Student: The target is a ubiquinol-cytochrome c chaperone domain-containing protein from an Alphaproteobacteria bacterium.
Target sequence: MLSKLRSRRDRSALVKQLCADLTERARAPVFFLRLGVPDTLDGRFDLVALHAWIVLDAVNTTQLVRQALIDELFLSFEEGLRGLGTGDLGMNRRLKIVAGAFYGRLQAYRSATNLDALAAAIYRNLYRGRPGLEEPARAIAVYALDAKLCVTAANGRLDFGPLPLI
Starting binder, the first baseline: SLFLSDFRGFLREAYERGEMTKEEMVEMIRQVLRSVGYDPDVKEILREFMKEMFDDPDFDFDLDR

Backbone model:
Amino acid sequence: MLSKLRSRRDRSALVKQLCADLTERARAPVFFLRLGVPDTLDGRFDLVALHAWIVLDAVNTTQLVRQALIDELFLSFEEGLRGLGTGDLGMNRRLKIVAGAFYGRLQAYRSATNLDALAAAIYRNLYRGRPGLEEPARAIAVYALDAKLCVTAANGRLDFGPLPLI
Amino acid sequence: SLFLSDFRGFLREAYERGEMTKEEMVEMIRQVLRSVGYDPDVKEILREFMKEMFDDPDFDFDLDR
């Protein structure tokens, strides 16, 4: 399956499709409408970072494919910043902030060794500590653990399994 | 961990190319530490990285701010 990625052209096409599937899942309405994630650039980023962790932690890939996926995600983040009016002069500063946020979230979720720890990490990073969102944070933690068990890159497409149960 | 190694690699490259200041690197490390809830193992790894990067075994910024 992922061993087909030895061709640079096939690798680039696979990575773009994986990034597209990841971001499409991260935009599922249930996260915003039922689980209280703000439908803002920040909330969208937080969900992409969560799903990036699921893929990068659970799907067996080469380091080249892993780095290419991270690079593709950052191109997407840059495109989002340009859509909000960030110019070339401010882009590097904004991307540094995004990089710290992205790697911090990946490490926070990886460091979580059980459901309670993952729920706390999600509450801190996805819901940013806002009161009253502890139950949604736990729901997303249950979802994320199940998604890690389900996630495959079969046929060049990501399948995360079921969406969160409400 | 692999993600922490990726982060340190990002920081090292940017600093060595003159694309990131010492102060910016400290602030990015603070951001990561806030994300991990000030996990003491992550804090120690990143503190040691800062000492190596600045060639200063006594380097001690307040990483809890």
All structures here are computed, not measured, and each effect comes from comparing how a structure prediction model scores the interface before and after a change. What happens with D to S at position 6, F to Y at position 7 and R to H at position 34, made together?

Tutor: This mutant is expected to reduce affinity, so the baseline stands. In the baseline, binder D6, on the first helix, forms a salt bridge with target R66 and rests against target Y103. S6 keeps only the Y103 contact. Binder F7 also lies against Y103, and Y7 stays there while adding target G100. On the second helix, H34 gains a backbone hydrogen bond to target R124, which R34 hardly meets. Elsewhere, the salt bridge between binder E24 and target K96 disappears. Losing the negative charge opposite R66 probably hurts, but the three substitutions cannot be separated.

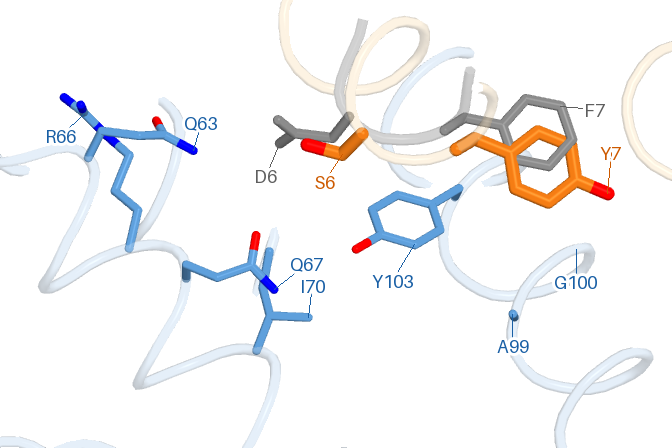
D6S and F7Y in close-up, with the old side chains gray, the new ones orange and target residues including R66, G100 and Y103 blue. In every panel, a dashed line is a polar contact in that particular model; the text follows the consensus of the predictions, so the two can differ.

Student: Next, F to W at position 10, E to R at position 24 and R to L at position 34?

Tutor: A large predicted loss; the baseline is kept. Binder F10 sits on the first helix against target A99 and Y103, while E24, on the second, pairs its negative charge with target K96. The model no longer places this mutant reliably on the target, so there are no new contacts to read. R24 would put a positive charge beside K96, a likely source of repulsion. W10 is bulkier than F10, and its share of the loss remains unknown, as does that of L34.

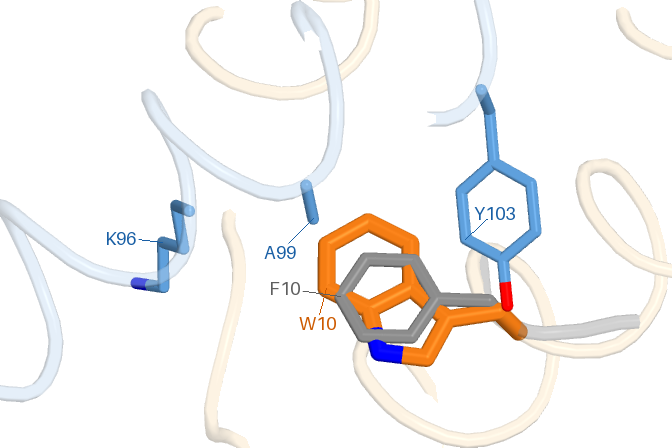
F10W laid onto the earlier design's pose, near target K96, A99 and Y103.

Student: What about E to Y at position 19, E to H at position 24 and V to A at position 36?

Tutor: The calculation strongly disfavors this combination, and the baseline does not change. Binder E19, in the loop between the helices, uses its backbone to hydrogen-bond target K96. E24 holds the same lysine through a salt bridge, and V36, late in the second helix, covers target Q107 and A108. The mutant has no dependable predicted placement, so the fate of each contact is unknown. H24 lacks the firm negative charge of E24, and A36 offers less nonpolar surface than V36; either could contribute, but the trial does not say which matters.

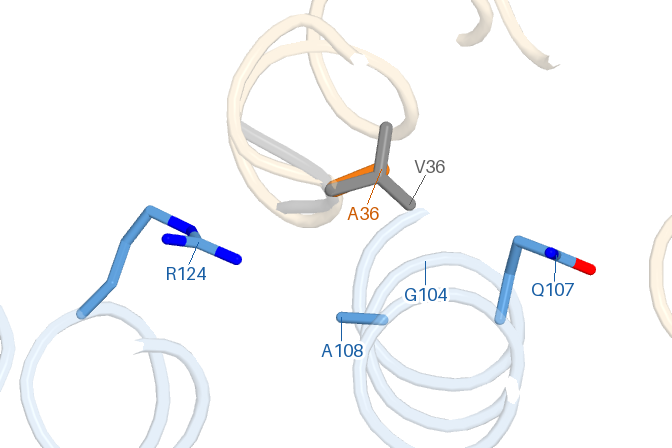
V36A in close-up, with target G104, Q107, A108 and R124.

Student: And D to Y at position 6, F to W at position 7 and G to W at position 37?

Tutor: This is computed to be highly unfavorable, and the baseline remains. Y6 cannot replace the charge that D6 offers target R66. W7 is larger than F7, which lies on target Y103, and W37 puts a big aromatic where G37 only grazes target R124. Added bulk may be hard to fit here, but the binding pose itself becomes uncertain, so that is only an inference about the set.

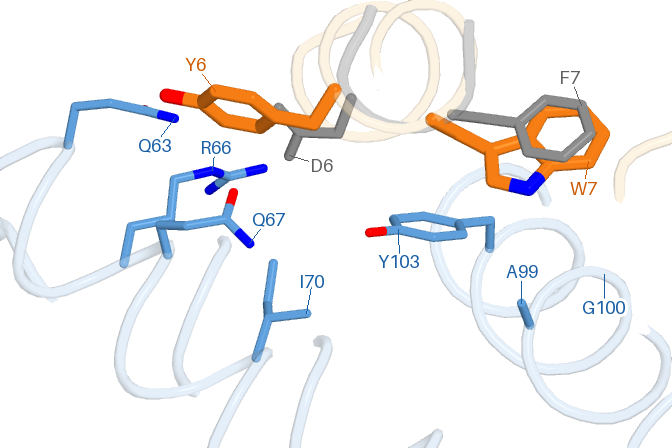
D6Y and F7W laid onto the earlier design's pose, near target R66, I70, G100 and Y103.

Student: Suppose the charge at position 6 is kept: D to E there, with E to K at position 19 and M to R at position 28?

Tutor: The mutant is still expected to reduce affinity greatly, and it is not carried forward. E6 keeps the negative charge on a longer side chain. M28, on the second helix, covers target K96 and A99 with nonpolar surface, whereas R28 brings a positive charge toward K96, as K19 does from the loop. Charge repulsion is a plausible reason. Without a trustworthy pose, though, E6 cannot be cleared or blamed.

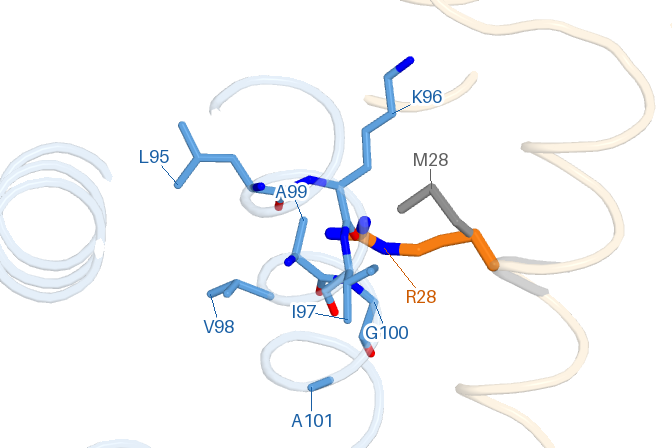
M28R laid onto the earlier design's pose, near target K96, A99 and G100.

Student: Now F to L at position 3, L to M at position 4 and D to H at position 39?

Tutor: Another large predicted loss, leaving the baseline in place. Binder F3, near the start of the first helix, fills a patch made by target W53, L56, L106 and R110. L4 beside it touches target Q107, and D39 only brushes target S111. L3 is still greasy but no longer aromatic, which may suit that patch less well. The model gives no settled pose for the mutant, so the loss belongs to the trio.

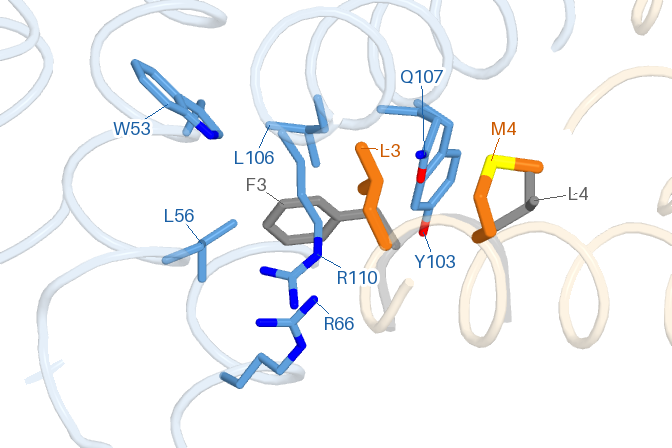
F3L and L4M laid onto the earlier design's pose, near target W53, L56, L106, Q107 and R110.

Student: What does S to Y at position 35 do by itself?

Tutor: By itself, it is predicted to reduce affinity sharply, so S35 stays in the baseline. S35, on the second helix, rests on target G104, hydrogen-bonds target N125 through its side chain, and reaches R124 and N125 through its backbone. Y35 keeps the backbone bonds and spreads over target G100, A101, G104 and R105, but loses the side-chain bond to N125. Binder V36 also loses its contact with target A108. The contact list, longer for Y35 itself, does not really explain so large a drop. More contact is not automatically better.

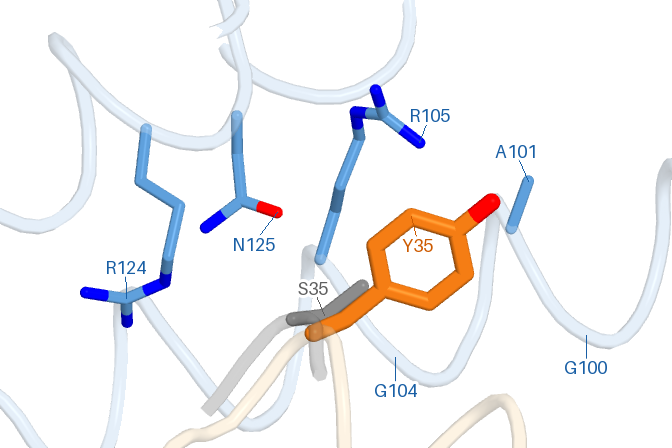
S35Y in close-up, with target G100, A101, G104, R105, R124 and N125.

Student: How about S to N at position 1, F to N at position 3 and F to Y at position 7?

Tutor: The calculation disfavors this one too, and the baseline holds. S1 hydrogen-bonds target Q107, but N1 merely skims target R110. F3 gives up its whole patch around W53 and L56, and N3 has just a backbone hydrogen bond to target Y103. Y7 still lies on Y103. The binder shifts on the target, and D6 loses its salt bridge with R66. A small polar side chain is probably a poor filler for the patch at position 3, though the other two substitutions may contribute.

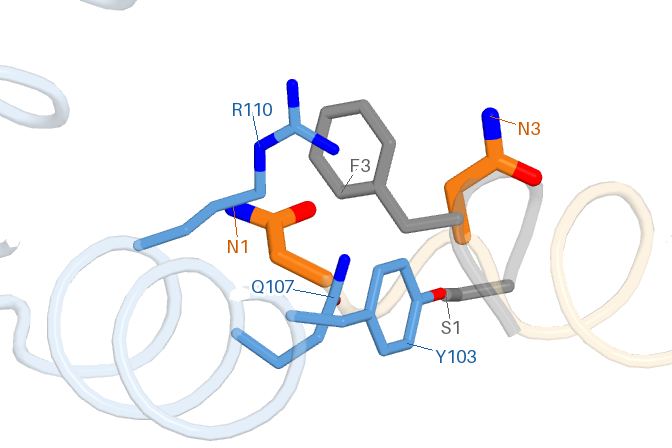
S1N and F3N, with the old binder laid onto the new pose, near target Y103, Q107 and R110.

Student: And F to N at position 3 with F to G at position 10 and E to Q at position 19?

Tutor: A large loss is predicted, and the baseline is retained. N3 and G10 together remove two aromatic side chains from the first helix: one from the W53 and L56 patch, the other from target A99 and Y103. Losing that much nonpolar surface is a likely reason why the model cannot settle on a pose. Q19 also removes a negative charge near K96, and its effect is not isolated.

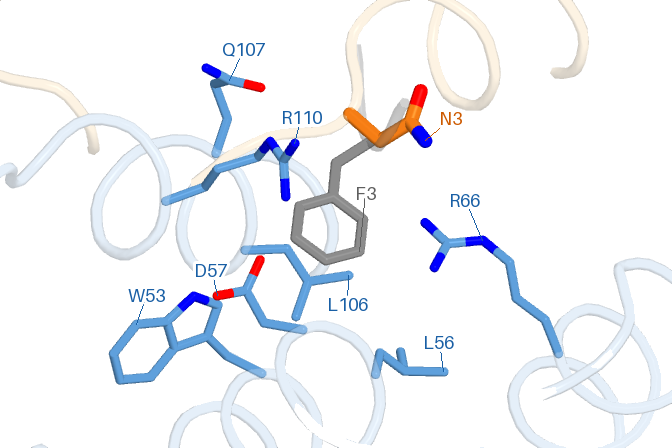
F3N laid onto the earlier design's pose, near target W53, L56, D57, L106 and R110.

Student: What if only position 7 changes, F to A?

Tutor: That single substitution is computed to be very unfavorable, so F7 remains. A7 still touches target Y103, but with a much smaller side chain. Nearby contacts go as well: S1 with target Q107, L2 with target R66, and F3 with target W53. The lost aromatic surface probably matters, and here no other substitution shares the blame.

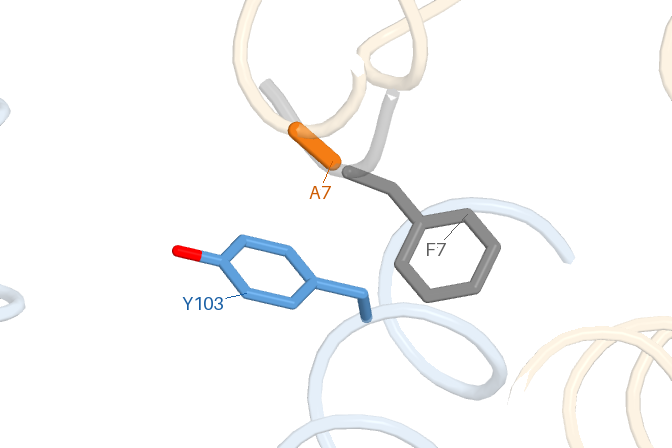
F7A in close-up, with target Y103.

Student: And F to Y at position 3, also alone?

Tutor: This substitution is expected to enhance affinity, and the mutant becomes the new baseline. Y3 keeps every contact F3 has, with target W53, L56, L106 and R110. Its side chain also hydrogen-bonds target D57, both at the backbone and at the side chain. The added hydroxyl likely accounts for the gain: the ring still fills the patch, and its polar end now has a partner.

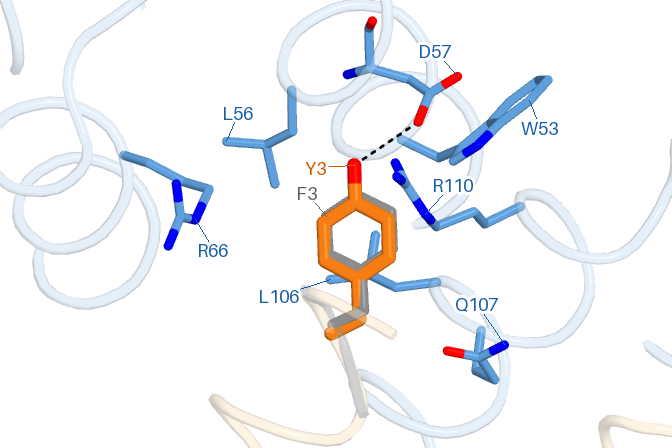
F3Y in close-up, with target W53, L56, D57, L106 and R110.

Student: With Y3 in place, what does Q to R at position 31 do?

Tutor: It brings a large predicted loss, so the Y3 baseline continues. Q31, on the second helix, hydrogen-bonds the backbone of target I97 and rests on target G100. R31 keeps contact with I97 but loses both that bond and G100, and binder F10 comes away from target Y103. Target K96 and R105 lie in this region, so another positive charge is probably unwelcome.

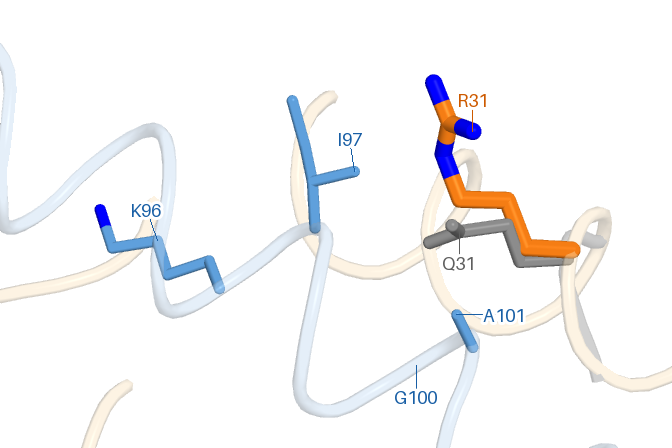
Q31R in close-up, with target K96, I97, G100 and A101.

Student: Then Q to E at position 31, together with S to D at position 5 and F to E at position 61?

Tutor: The calculation favors this mutant, and it becomes the baseline. E31 gives up the bond to I97, but forms a salt bridge with target R105 and covers G100 and A101. Binder S35 gains a hydrogen bond to R105 as well. Opposite charge at position 31 is a reasonable explanation. Positions 5 and 61 have no steady target contact before or after, yet their substitutions were not tested separately, so they may still contribute.

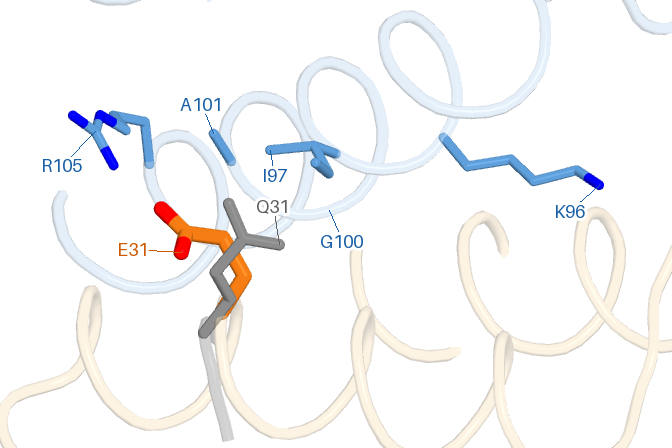
Q31E in close-up, with target K96, I97, G100, A101 and R105.

Student: From there, Y to K at position 3, F to W at position 10 and E to A at position 19?

Tutor: Affinity is predicted to fall steeply, and the baseline is unchanged. K3 abandons the aromatic patch and both bonds to D57, leaving only a faint touch on target R110, whose like charge may repel it. W10 has no steady contact, where F10 met A99 and Y103. A19 keeps the hydrogen bond to K96, as expected for a bond made by the binder's backbone.

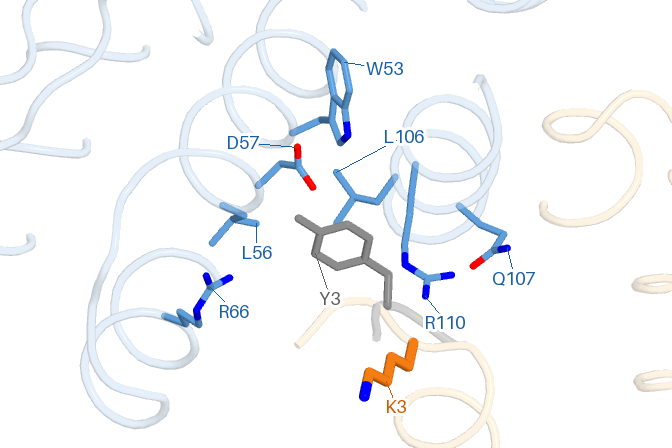
Y3K in close-up, with target W53, L56, D57, L106, Q107 and R110.

Student: And Y to W at position 3, with D to H at position 6 and E to N at position 13?

Tutor: Predicted affinity is essentially unchanged, so the baseline is not replaced. W3 loses the D57 bonds and W53, but keeps L56, L106, Q107 and R110 and adds R66, I70 and Y103. H6 stays on Y103 without the salt bridge to R66, while position 13 touches nothing steadily in either form. The broad aromatic surface of W3 may offset what is lost, though the trial cannot show that directly.

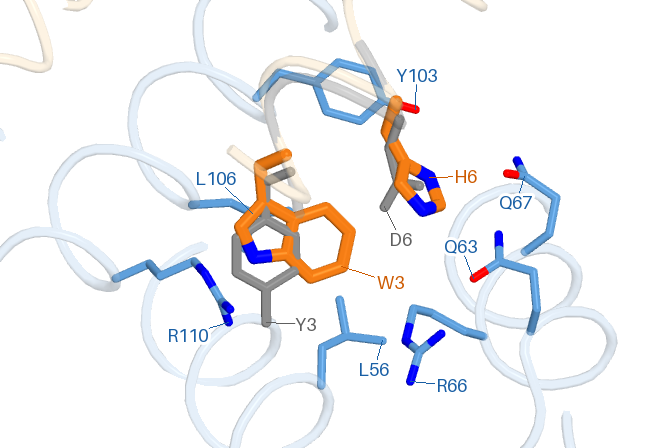
Y3W and D6H in close-up, with target L56, R66, Y103, L106 and R110.

Student: Last, L to F at position 4, E to R at position 19 and E back to Q at position 31?

Tutor: This set is strongly disfavored by the calculation, and the baseline survives. F4 still touches target Q107, and R19 keeps the backbone bond to K96. Q31 recovers its bond to I97 but loses the salt bridge with R105. The bridge between D6 and R66 goes too, as does one of Y3's bonds to D57. Less negative charge facing a positive surface is a plausible reason, with the blame shared among three substitutions.

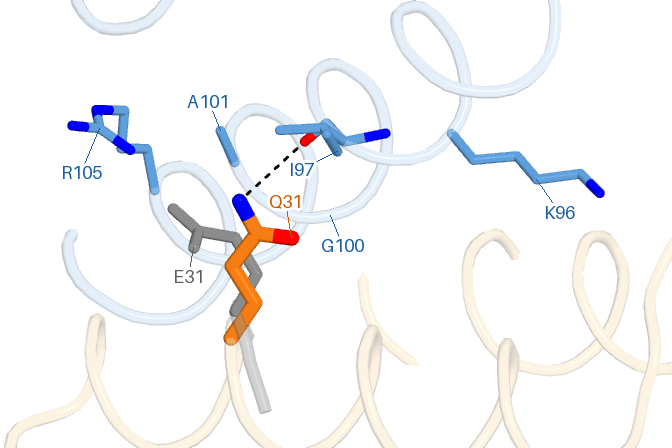
E31Q in close-up, with target K96, I97, G100, A101 and R105.

Student: So which design is best overall?

Tutor: It is the baseline carrying Y3, D5, E31 and E61, with a large predicted gain over the starting binder.
Final binder sequence: SLYLDDFRGFLREAYERGEMTKEEMVEMIREVLRSVGYDPDVKEILREFMKEMFDDPDFDEDLDR

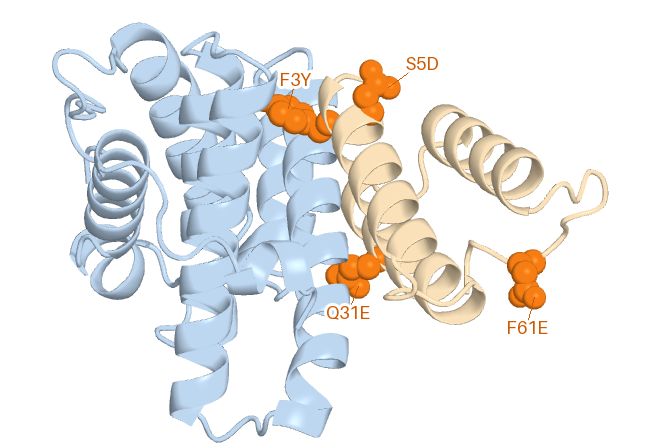
The whole final complex, with the target pale blue, the binder pale orange and the side chains that differ from the start shown as orange spheres.

Student: What does this target want from a binder?

Tutor: The predictions favor an aromatic side chain at position 3, set among target W53, L56, L106 and R110. Tyrosine is best supported because it also bonds D57; tryptophan roughly held level in a mixed set, while leucine, asparagine and lysine appeared only in losing ones. Position 7 needs more than alanine against Y103, and phenylalanine is the safest choice there and at position 10.

The target's positive residues favor negative partners: D6 for R66, E24 for K96 and E31 for R105. Arginine at position 31 is clearly disfavored, and positive charge at 24 or 28 is suspect, though seen only in combinations. M28 and V36 supply nonpolar cover, and S35 should stay small, since tyrosine there costs much even as it adds contacts. At position 19 the backbone makes the key bond, so the side chain's own role is unsettled. Overall, the predictions favor matching charge and shape over simply adding bulk.